# Walking through a nanobody interface with a DUF497 protein

The surface this nanobody covers combines hydrophobic side chains from helices and strands with a neighboring stretch rich in aspartate. It belongs to a DUF497-containing protein from candidate phyla bacteria. All structures are computed, and every verdict on binding is a prediction rather than a measurement.

Target: MDDLFKNVDGFEWDKWNKEKSWLKHNIIYKESEEVFDDDYSSIFEDVKHSQVEKRYQILGASKVNNKLSITFTIRKTKIRIISARLMNKKERIKYENEKQKNITNS

Starting nanobody: QVQLVETGGGLVQPGGSLRLSCTASGFTVPILRLTWYRQAPGKQRELVAVINIFTGNTNYTDSVRGRFTISRDNTKNMVYLQMNSLKPEDTAVYYCNVNYSSSWGQGTQVTVSS

A model of the two together, with the target as the first chain:
């Protein structure tokens, strides 16, 4: 059965991802979850890194309007955040272009 | 290989009800949002309803708020649009979409007339 209607019921972090986020961006850890509720977020498959386990990228904004690029996978019913960082220039342009399309459609 | 299939449209009298259904397949990324759009003759496609799959939050365009309900049946992998108190102004082809993608199905015609 396709995962297209799969229920996701929370987040899962491993110890490595928590420690990395804490050392560099403690706020990004909290903000990473907020990105998934951004109405303007976009999800892409991370083809380069999907050979063992499917990886995805989400581009979105936190509640404090930090523009984040988050790499994640889904295990069972949990979103497993692998990394979070600020968007680069190309990603910000991509995000803003999609946001403009969605505004004009609503 | 992305496929979106809308069903459940038909001819109904004003004040009546219809339930539209949507299935989606061939997507390679998780669905976070499901939407319904509609397009009346001579008009642009407009957003009708959205459900965030992760949070369950819903939103509606003002003209249908209180009359239409978007919902999901996890056991059947189906998304629905329950349309109550239908008006002639609701006459349109209805389309579902996932993650605001550029992939579209054929839609399902809803006609409200006496």
């Amino acid at each position: 059965m396709d995962d297209l209607f799969k229920n996701v019921d929370g987040f899962e972090w491993d110890k490595w991802n928590k420690e990395k986020s804490w050392l560099k961006h403690n706020i990004i850890y909290k903000e990473s979850e907020e990105v998934f509720d951004d109405d303007y977020s976009s999800i892409f498959e991370d083809v380069k890194h999907s050979q063992v386990e499917k990886r995805y990228q989400i581009l979105g904004a936190s509640k404090v309007n930090n523009k984040l690029s988050i790499t994640f996978t889904i295990r069972k019913t949990k979103i497993r955040i692998i990394s979070a960082r600020l968007m680069n220039k190309k990603e910000r342009i991509k995000y803003e272009n999609e946001k403009q399309k969605n505004i004009t459609n609503s | 290989q992305v496929q979106l299939v809308e069903t459940g449209g038909g001819l109904v009298q004003p004040g009546g009800s219809l339930r539209l259904s949507c299935t989606a397949s061939g997507f390679t990324v998780p669905i976070l949002r499901l939407t319904w759009y509609r397009q009346a003759p001579g008009k642009q496609r407009e957003l009708v309803a959205v459900i965030n799959i992760f949070t369950g939050n819903t939103n509606y365009t003002d003209s249908v708020r209180g009359r239409f309900t978007i919902s999901r049946d996890n056991t059947k992998n189906m998304v629905y649009l329950q349309m109550n108190s239908l008006k002639p102004e609701d006459t349109a082809v209805y389309y579902c979409n996932v993650n605001y993608s550029s992939s579209w199905g054929q839609g399902t015609q809803v006609t409200v007339s006496s």

Numbering is sequential along each chain, without an antibody scheme. Each round mutates the binder and compares the result with the parent sequence, the best design so far.

## Round 1

The variant with leucine in place of Gly26, tryptophan in place of Pro30, aspartate in place of Leu32 and valine in place of Arg33 is predicted to engage the target far less strongly than the parent sequence. It has no reliable pose and is dropped.

In the parent, Pro30 rests on target Tyr56 and Ile74, Leu32 meets target Phe36 and Ile43, and Arg33 hydrogen-bonds to target Asp38 and Ser41. Burying a charge at position 32 could be costly, but any of the mutations may contribute.

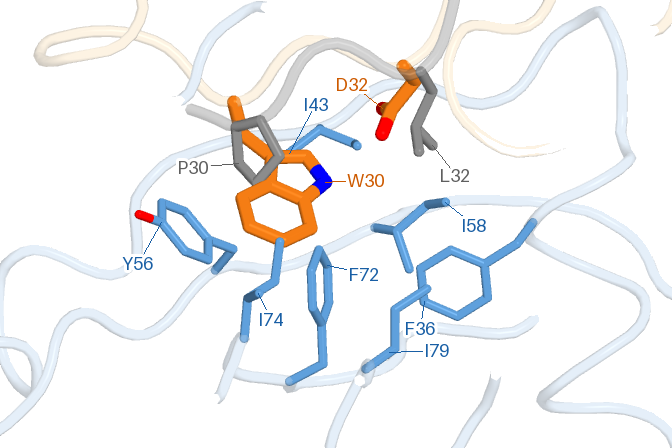
Tryptophan in place of Pro30 and aspartate in place of Leu32, overlaid on the parent's pose near target Phe36, Ile43 and Tyr56, with old side chains gray, new ones orange and target residues blue. The close-ups each come from a single predicted structure, whose polar contacts are dashed; only those that persist from model to model count as bonds in the text.

## Round 2

Together, phenylalanine in place of Gly26, serine in place of Thr28, leucine in place of Pro30 and tyrosine in place of Phe54 are predicted to strongly disfavor binding.

Gly26 and Thr28 only graze the target, whereas Pro30 and Phe54 make hydrophobic contacts, the latter with target Val8 and Ile79. Disturbing those two seems likelier to matter, though the model cannot place this variant with confidence. The parent stays.

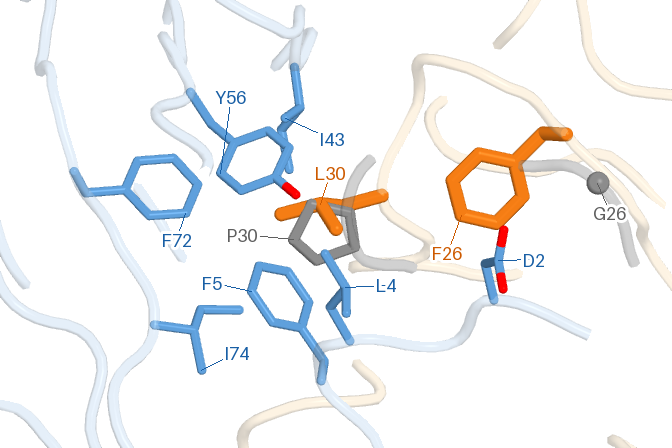
Leucine in place of Pro30 and phenylalanine in place of Gly26, near target Asp2, Tyr56 and Ile74.

## Round 3

Introduce valine in place of Tyr100, in CDR3, and what you get is a predicted improvement in binding. This becomes the parent sequence.

The tyrosine lay against target Asn102, while valine has no persistent partner. Binder Asn57 gains contact with target Asp37, and binder Arg72 and Asn74 lose contacts with target Phe5 and Asn7. Removing the ring may let the nanobody settle differently, but the contacts alone do not explain the gain.

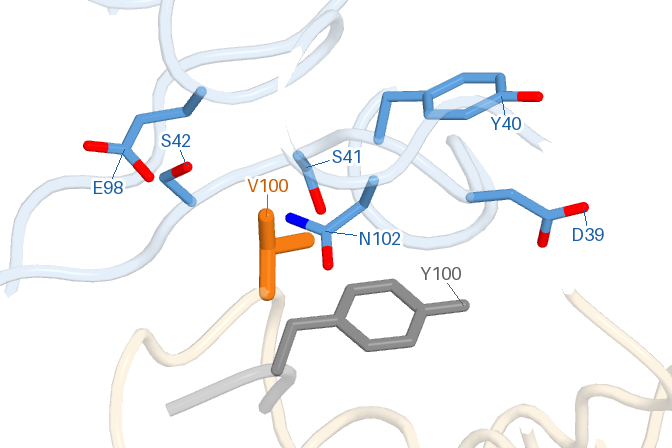
Valine in place of Tyr100, near target Tyr40, Glu98 and Asn102.

## Round 4

Next come aspartate in place of Asn52 and arginine in place of Asn99. Predicted outcome: a large loss of affinity.

No dependable pose emerges, and neither is kept. Asn52 hydrogen-bonds to the backbone of target Phe36; aspartate lacks its amide donor and brings negative charge toward an acidic stretch. Arginine may also crowd the spot where Asn99 brushes target Ser41 and Ile43.

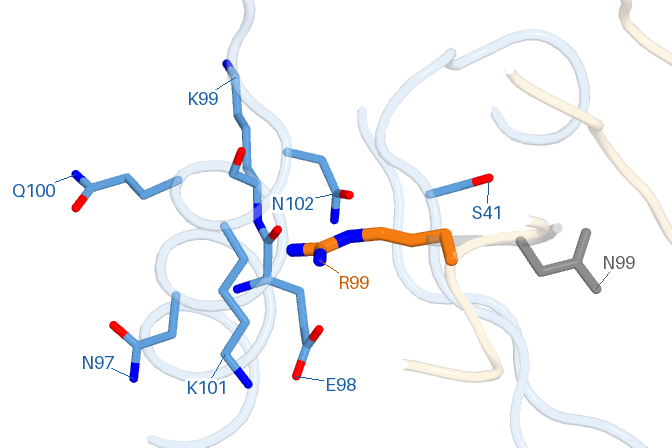
Arginine in place of Asn99, overlaid on the parent's pose near target Ser41, Glu98 and Lys101.

## Round 5

With tyrosine in place of Ile31, the binder is predicted to engage the target far less strongly than its parent.

Ile31 makes only glancing contact with target Phe5, so lost packing hardly explains why the pose becomes uncertain. Perhaps the ring disturbs the shape of CDR1. Isoleucine stays.

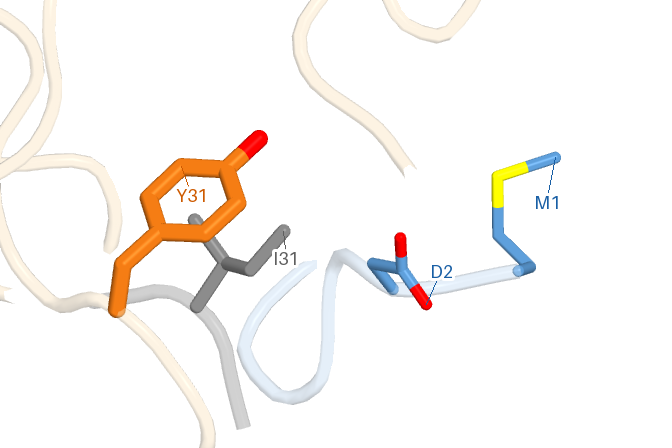
Tyrosine in place of Ile31, near target Met1 and Asp2.

## Round 6

Applied to the parent sequence, glycine in place of Pro30 is expected to disfavor binding heavily.

Proline nestles against target Phe5, Tyr56 and Ile74, and the glycine variant finds no convincing pose. Since tryptophan and leucine also appeared in much weaker designs, proline probably offers both a compact fit and a stiff backbone. It is retained.

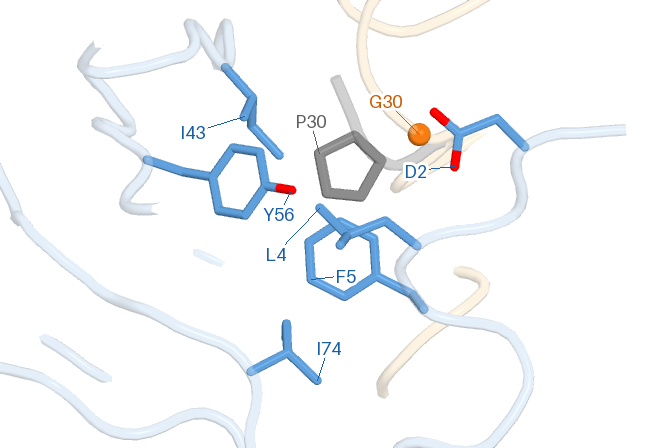
Glycine in place of Pro30, near target Phe5, Tyr56 and Ile74.

## Round 7

Introduce leucine in place of Phe54 and tyrosine in place of Val100, and predicted binding declines.

The pose shifts. Leucine keeps target Val8, Phe11, Phe36 and Ile79 but loses Phe5 and Gly10. Tyrosine returns to target Asn102, and binder Asn57 loses its contact with target Asp37. Undoing round 3 could account for the decline, so leucine cannot be judged here. The parent stands.

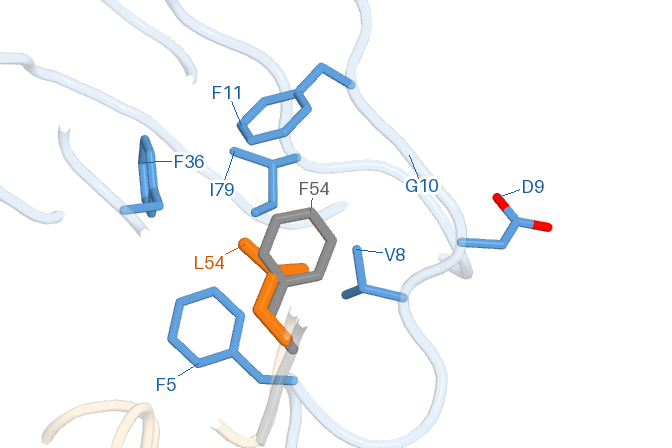
Leucine in place of Phe54, among target Phe5, Val8, Phe36 and Ile79.

## Round 8

The mutation here is alanine in place of Val50. Predicted outcome: essentially no change in affinity.

Valine's light touch on target Asp39 disappears, while binder Asn59 gains a hydrogen bond to that aspartate. Either the changes offset each other or position 50 contributes little. The parent keeps valine.

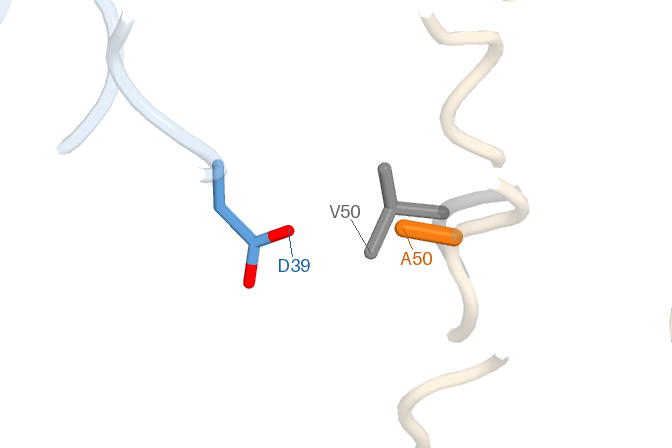
Alanine in place of Val50, beside target Asp39.

## Round 9

The variant with isoleucine in place of Phe54 and valine in place of Thr55 is predicted to engage the target less strongly than the parent.

Isoleucine holds on to target Val8 and Ile79 but no longer reaches Phe5, Gly10, Phe11 or Phe36. Valine resembles threonine in shape but lacks the hydroxyl that hydrogen-bonded to target Asp37. Either loss could matter, and neither mutation is carried forward.

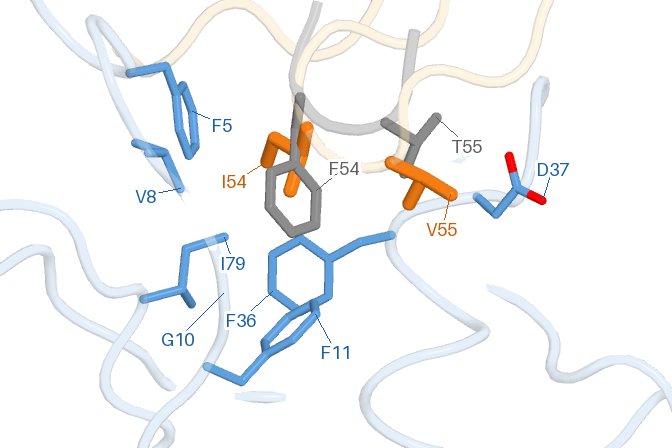
Isoleucine in place of Phe54 and valine in place of Thr55, near target Val8, Phe36, Asp37 and Ile79.

## Round 10

Applied together, asparagine in place of Arg33 and leucine in place of Phe54 are predicted to favor binding. Both enter the parent sequence.

Asparagine keeps hydrogen bonds to target Ser41 and the Asp38 backbone, so this acidic region apparently does not require a positive charge at position 33. Leucine contacts target Phe5, Val8, Phe36 and Ile79. Elsewhere, binder Asn59 hydrogen-bonds to target Asp39, binder Arg72 forms a salt bridge with target Asp3, and binder Asn74 meets target Lys6. The smaller pair may seat better, though the credit cannot be divided.

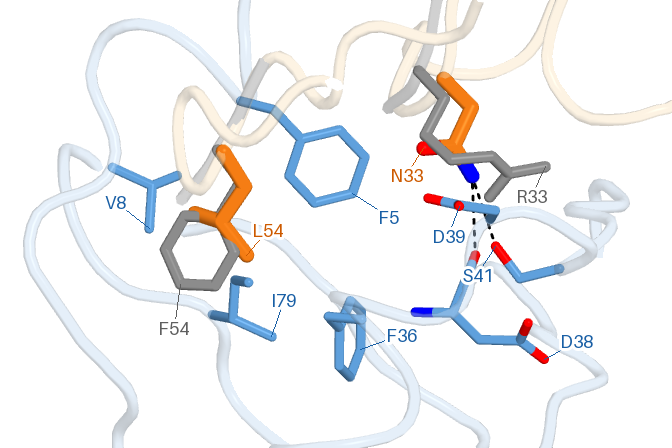
Leucine in place of Phe54 and asparagine in place of Arg33, near target Phe5, Phe36, Asp38 and Ser41.

## Round 11

Introduce lysine in place of Ile31, tyrosine in place of Ile53, histidine in place of Thr55 and lysine in place of Asn59, and predicted binding falls steeply.

In the parent, Ile31 contacts target Asp2, Ile53 meets target Phe5 and Lys6, and Thr55 and Asn59 hydrogen-bond to target Asp37 and Asp39, respectively. Lysines might seem suited to these aspartates, yet no trustworthy pose results. Charge complementarity may not compensate for altered geometry. The set is discarded.

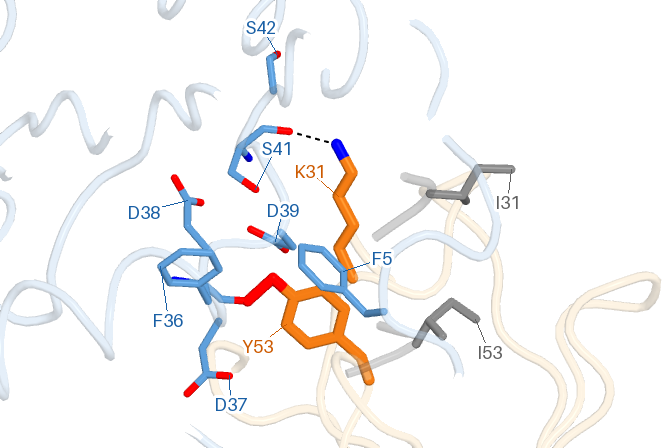
Tyrosine in place of Ile53 and lysine in place of Ile31, with target Phe5, Phe36 and Asp37.

## Round 12

This round pairs aspartate in place of Thr55 with tyrosine in place of Asn57. Predicted outcome: a large loss of affinity.

Both original residues hydrogen-bond to target Asp37. Aspartate would likely repel that carboxylate, and tyrosine carries its hydroxyl much farther out than asparagine's amide. The variant's placement is unresolved, and the parent remains.

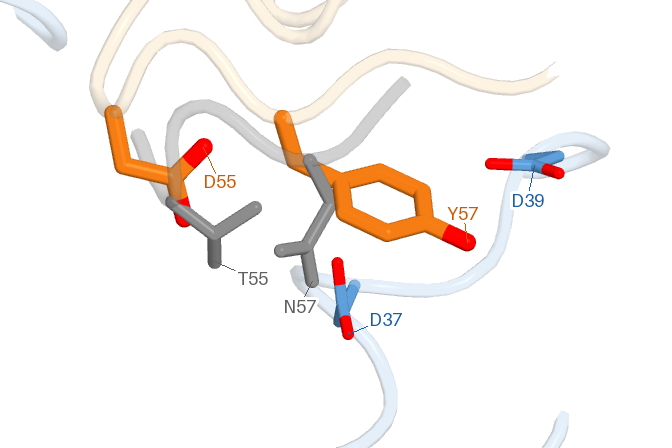
Aspartate in place of Thr55 and tyrosine in place of Asn57, overlaid on the parent's pose near target Asp37 and Asp39.

## Round 13

With valine in place of Leu54 and isoleucine in place of Val100, modelled engagement is far weaker than the parent's.

Valine retains target Phe5 and Ile79 but loses Val8 and Phe36, while isoleucine reaches target Asn102. The pose moves, breaking binder Asn33's bond to target Ser41 and binder Arg72's salt bridge. Like isoleucine in round 9, valine at 54 branches close to the backbone and may reach too little of the patch. Position 100 may contribute too; both mutations are dropped.

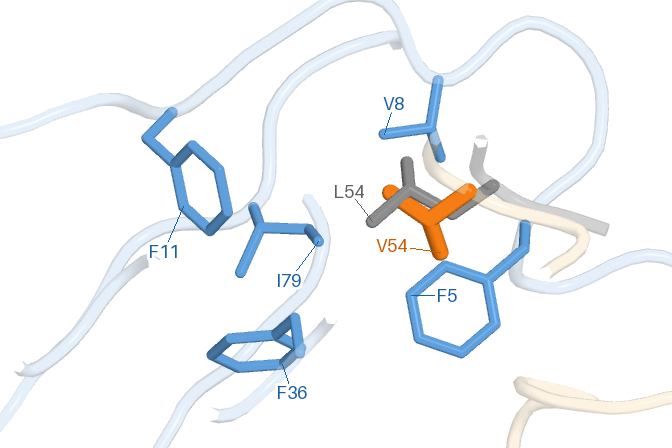
Valine in place of Leu54, among target Phe5, Val8, Phe36 and Ile79.

## Round 14

On its own, tyrosine in place of Leu32 is predicted to strongly disfavor binding.

Leucine sits against target Phe5, Phe36 and Ile43, whereas the tyrosine variant cannot be positioned reliably. Taken with the aspartate of round 1, this suggests a site wanting a nonpolar side chain of moderate size. Leucine stays.

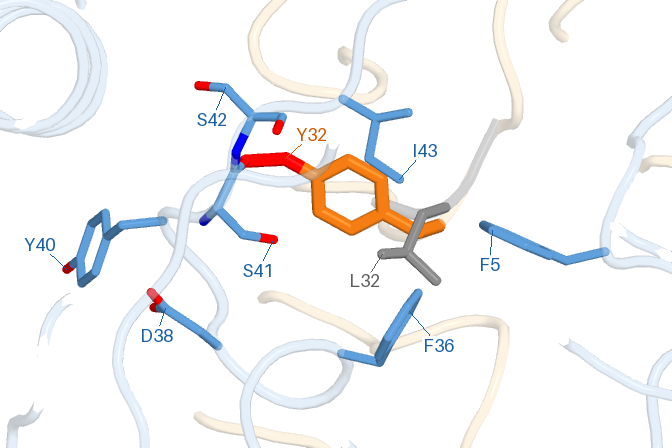
Tyrosine in place of Leu32, near target Phe5, Phe36 and Ile43.

## Round 15

Introduce glycine in place of Leu54 and the prediction is a sharp decline in binding.

Glycine removes the side chain that touched target Phe5, Val8, Phe36 and Ile79, and no credible pose remains. This single mutation supports the inference that the patch needs hydrophobic bulk. The parent is unchanged.

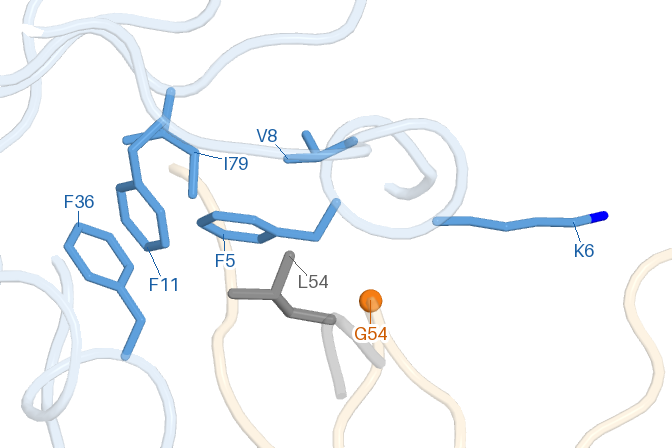
Glycine in place of Leu54, overlaid on the parent's pose near target Phe5, Val8, Phe36 and Ile79.

## Round 16

Here we have proline in place of Thr28, threonine in place of Val29, tyrosine in place of Ile53 and aspartate in place of Ser102. Predicted outcome: a gain of affinity. All four join the parent sequence.

Threonine preserves valine's contacts with target Ile43, Phe44, Glu45 and Tyr56. The other three touch lightly: proline at target Glu45 and Tyr56, tyrosine at target Asp3, Phe5 and Lys6, and aspartate at target Lys101. Binder Val100 now meets target Glu98, while binder Arg72 loses its salt bridge. Proline may stiffen CDR1 and aspartate may attract the lysine, but the contacts identify no clear cause.

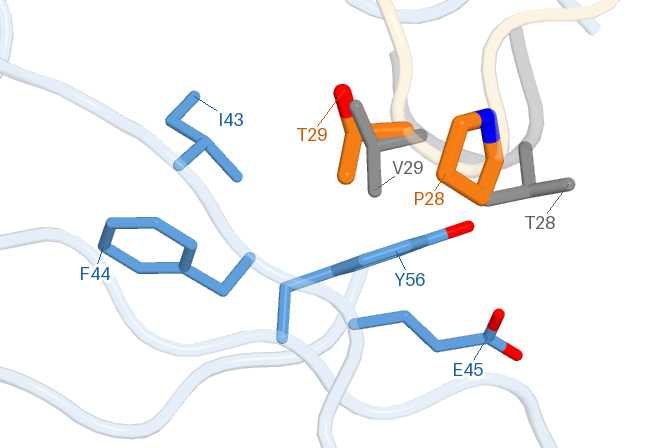
Threonine in place of Val29 and proline in place of Thr28, beside target Ile43, Phe44, Glu45 and Tyr56.

## Round 17

The variant with tyrosine in place of Ile31, leucine in place of Tyr53, serine in place of Asn59 and isoleucine in place of Val100 is predicted to engage the target far less strongly than the parent.

Tyr31 and Ser59 still hydrogen-bond to target Asp2 and Asp39, respectively, and Leu53 only skims target Asp3. Ile100 gives up valine's packing against target Tyr40 and Glu98, and the unmutated binder Thr29 loses target Ile43, Phe44 and Tyr56. Tyrosine at 31 is a suspect, given round 5. None is kept.

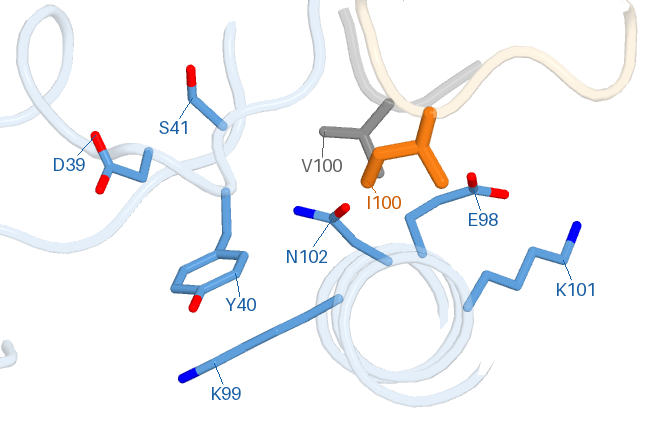
Isoleucine in place of Val100, near target Tyr40, Glu98 and Asn102.

## Round 18

Applied to the parent, histidine in place of Pro30 and serine in place of Val100 are predicted to disfavor binding greatly.

Proline lies against target Leu4, Phe5 and Tyr56, and valine against target Tyr40 and Glu98. Both replacements add polarity where nonpolar side chains sat, which may explain the lack of a well-defined pose. The parent stays.

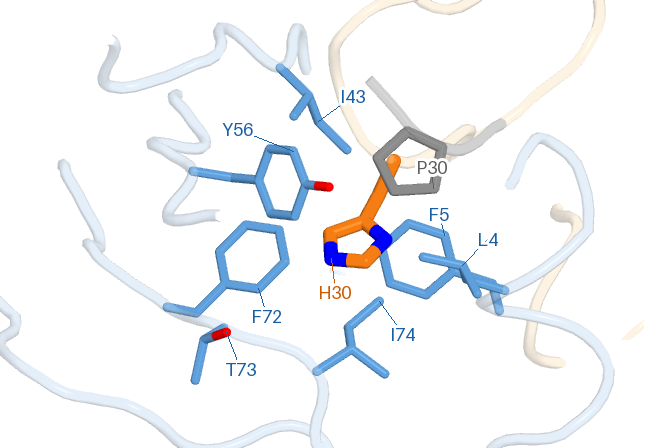
Histidine in place of Pro30, overlaid on the parent's pose near target Leu4, Phe5 and Tyr56.

## What this target wants from a binder

The best design is the round 16 variant: QVQLVETGGGLVQPGGSLRLSCTASGFPTPILNLTWYRQAPGKQRELVAVINYLTGNTNYTDSVRGRFTISRDNTKNMVYLQMNSLKPEDTAVYYCNVNVSDSWGQGTQVTVSS

It differs from the start at Pro28, Thr29, Asn33, Tyr53, Leu54, Val100 and Asp102. Its predicted binding is far better, although the modelled interface is only moderately confident.

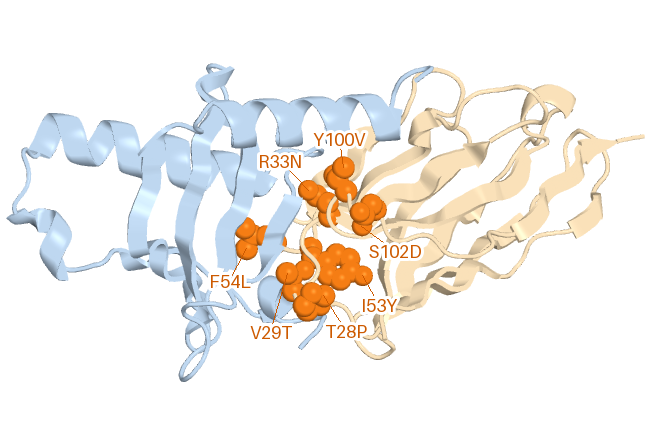
The whole final complex, with the target pale blue, the binder pale orange and side chains that differ from the start as orange spheres.

The predictions favor a hydrophobic core of binder Pro30, Leu32 and Leu54, gathered around target Phe5 and reaching Val8, Phe36, Ile43, Tyr56 and Ile79. Position 30 suits rigid proline, 32 a medium-sized aliphatic side chain, and 54 the reach of leucine or phenylalanine. Beside them, binder Thr29 covers the target strand from Ile43 to Glu45.

Along target Phe36 to Ser41, the predictions favor short, neutral hydrogen-bonding residues: binder Asn33, Asn52, Thr55, Asn57 and Asn59. This evidence comes from combined mutations, so individual contributions are less certain. At binder position 100, compact valine is preferred to tyrosine.

The clearest things to avoid, on these predictions, are glycine at binder positions 30 or 54 and tyrosine at 31 or 32. More tentatively, avoid negative charge near target Asp37, isoleucine or valine at binder position 54, and isoleucine at 100.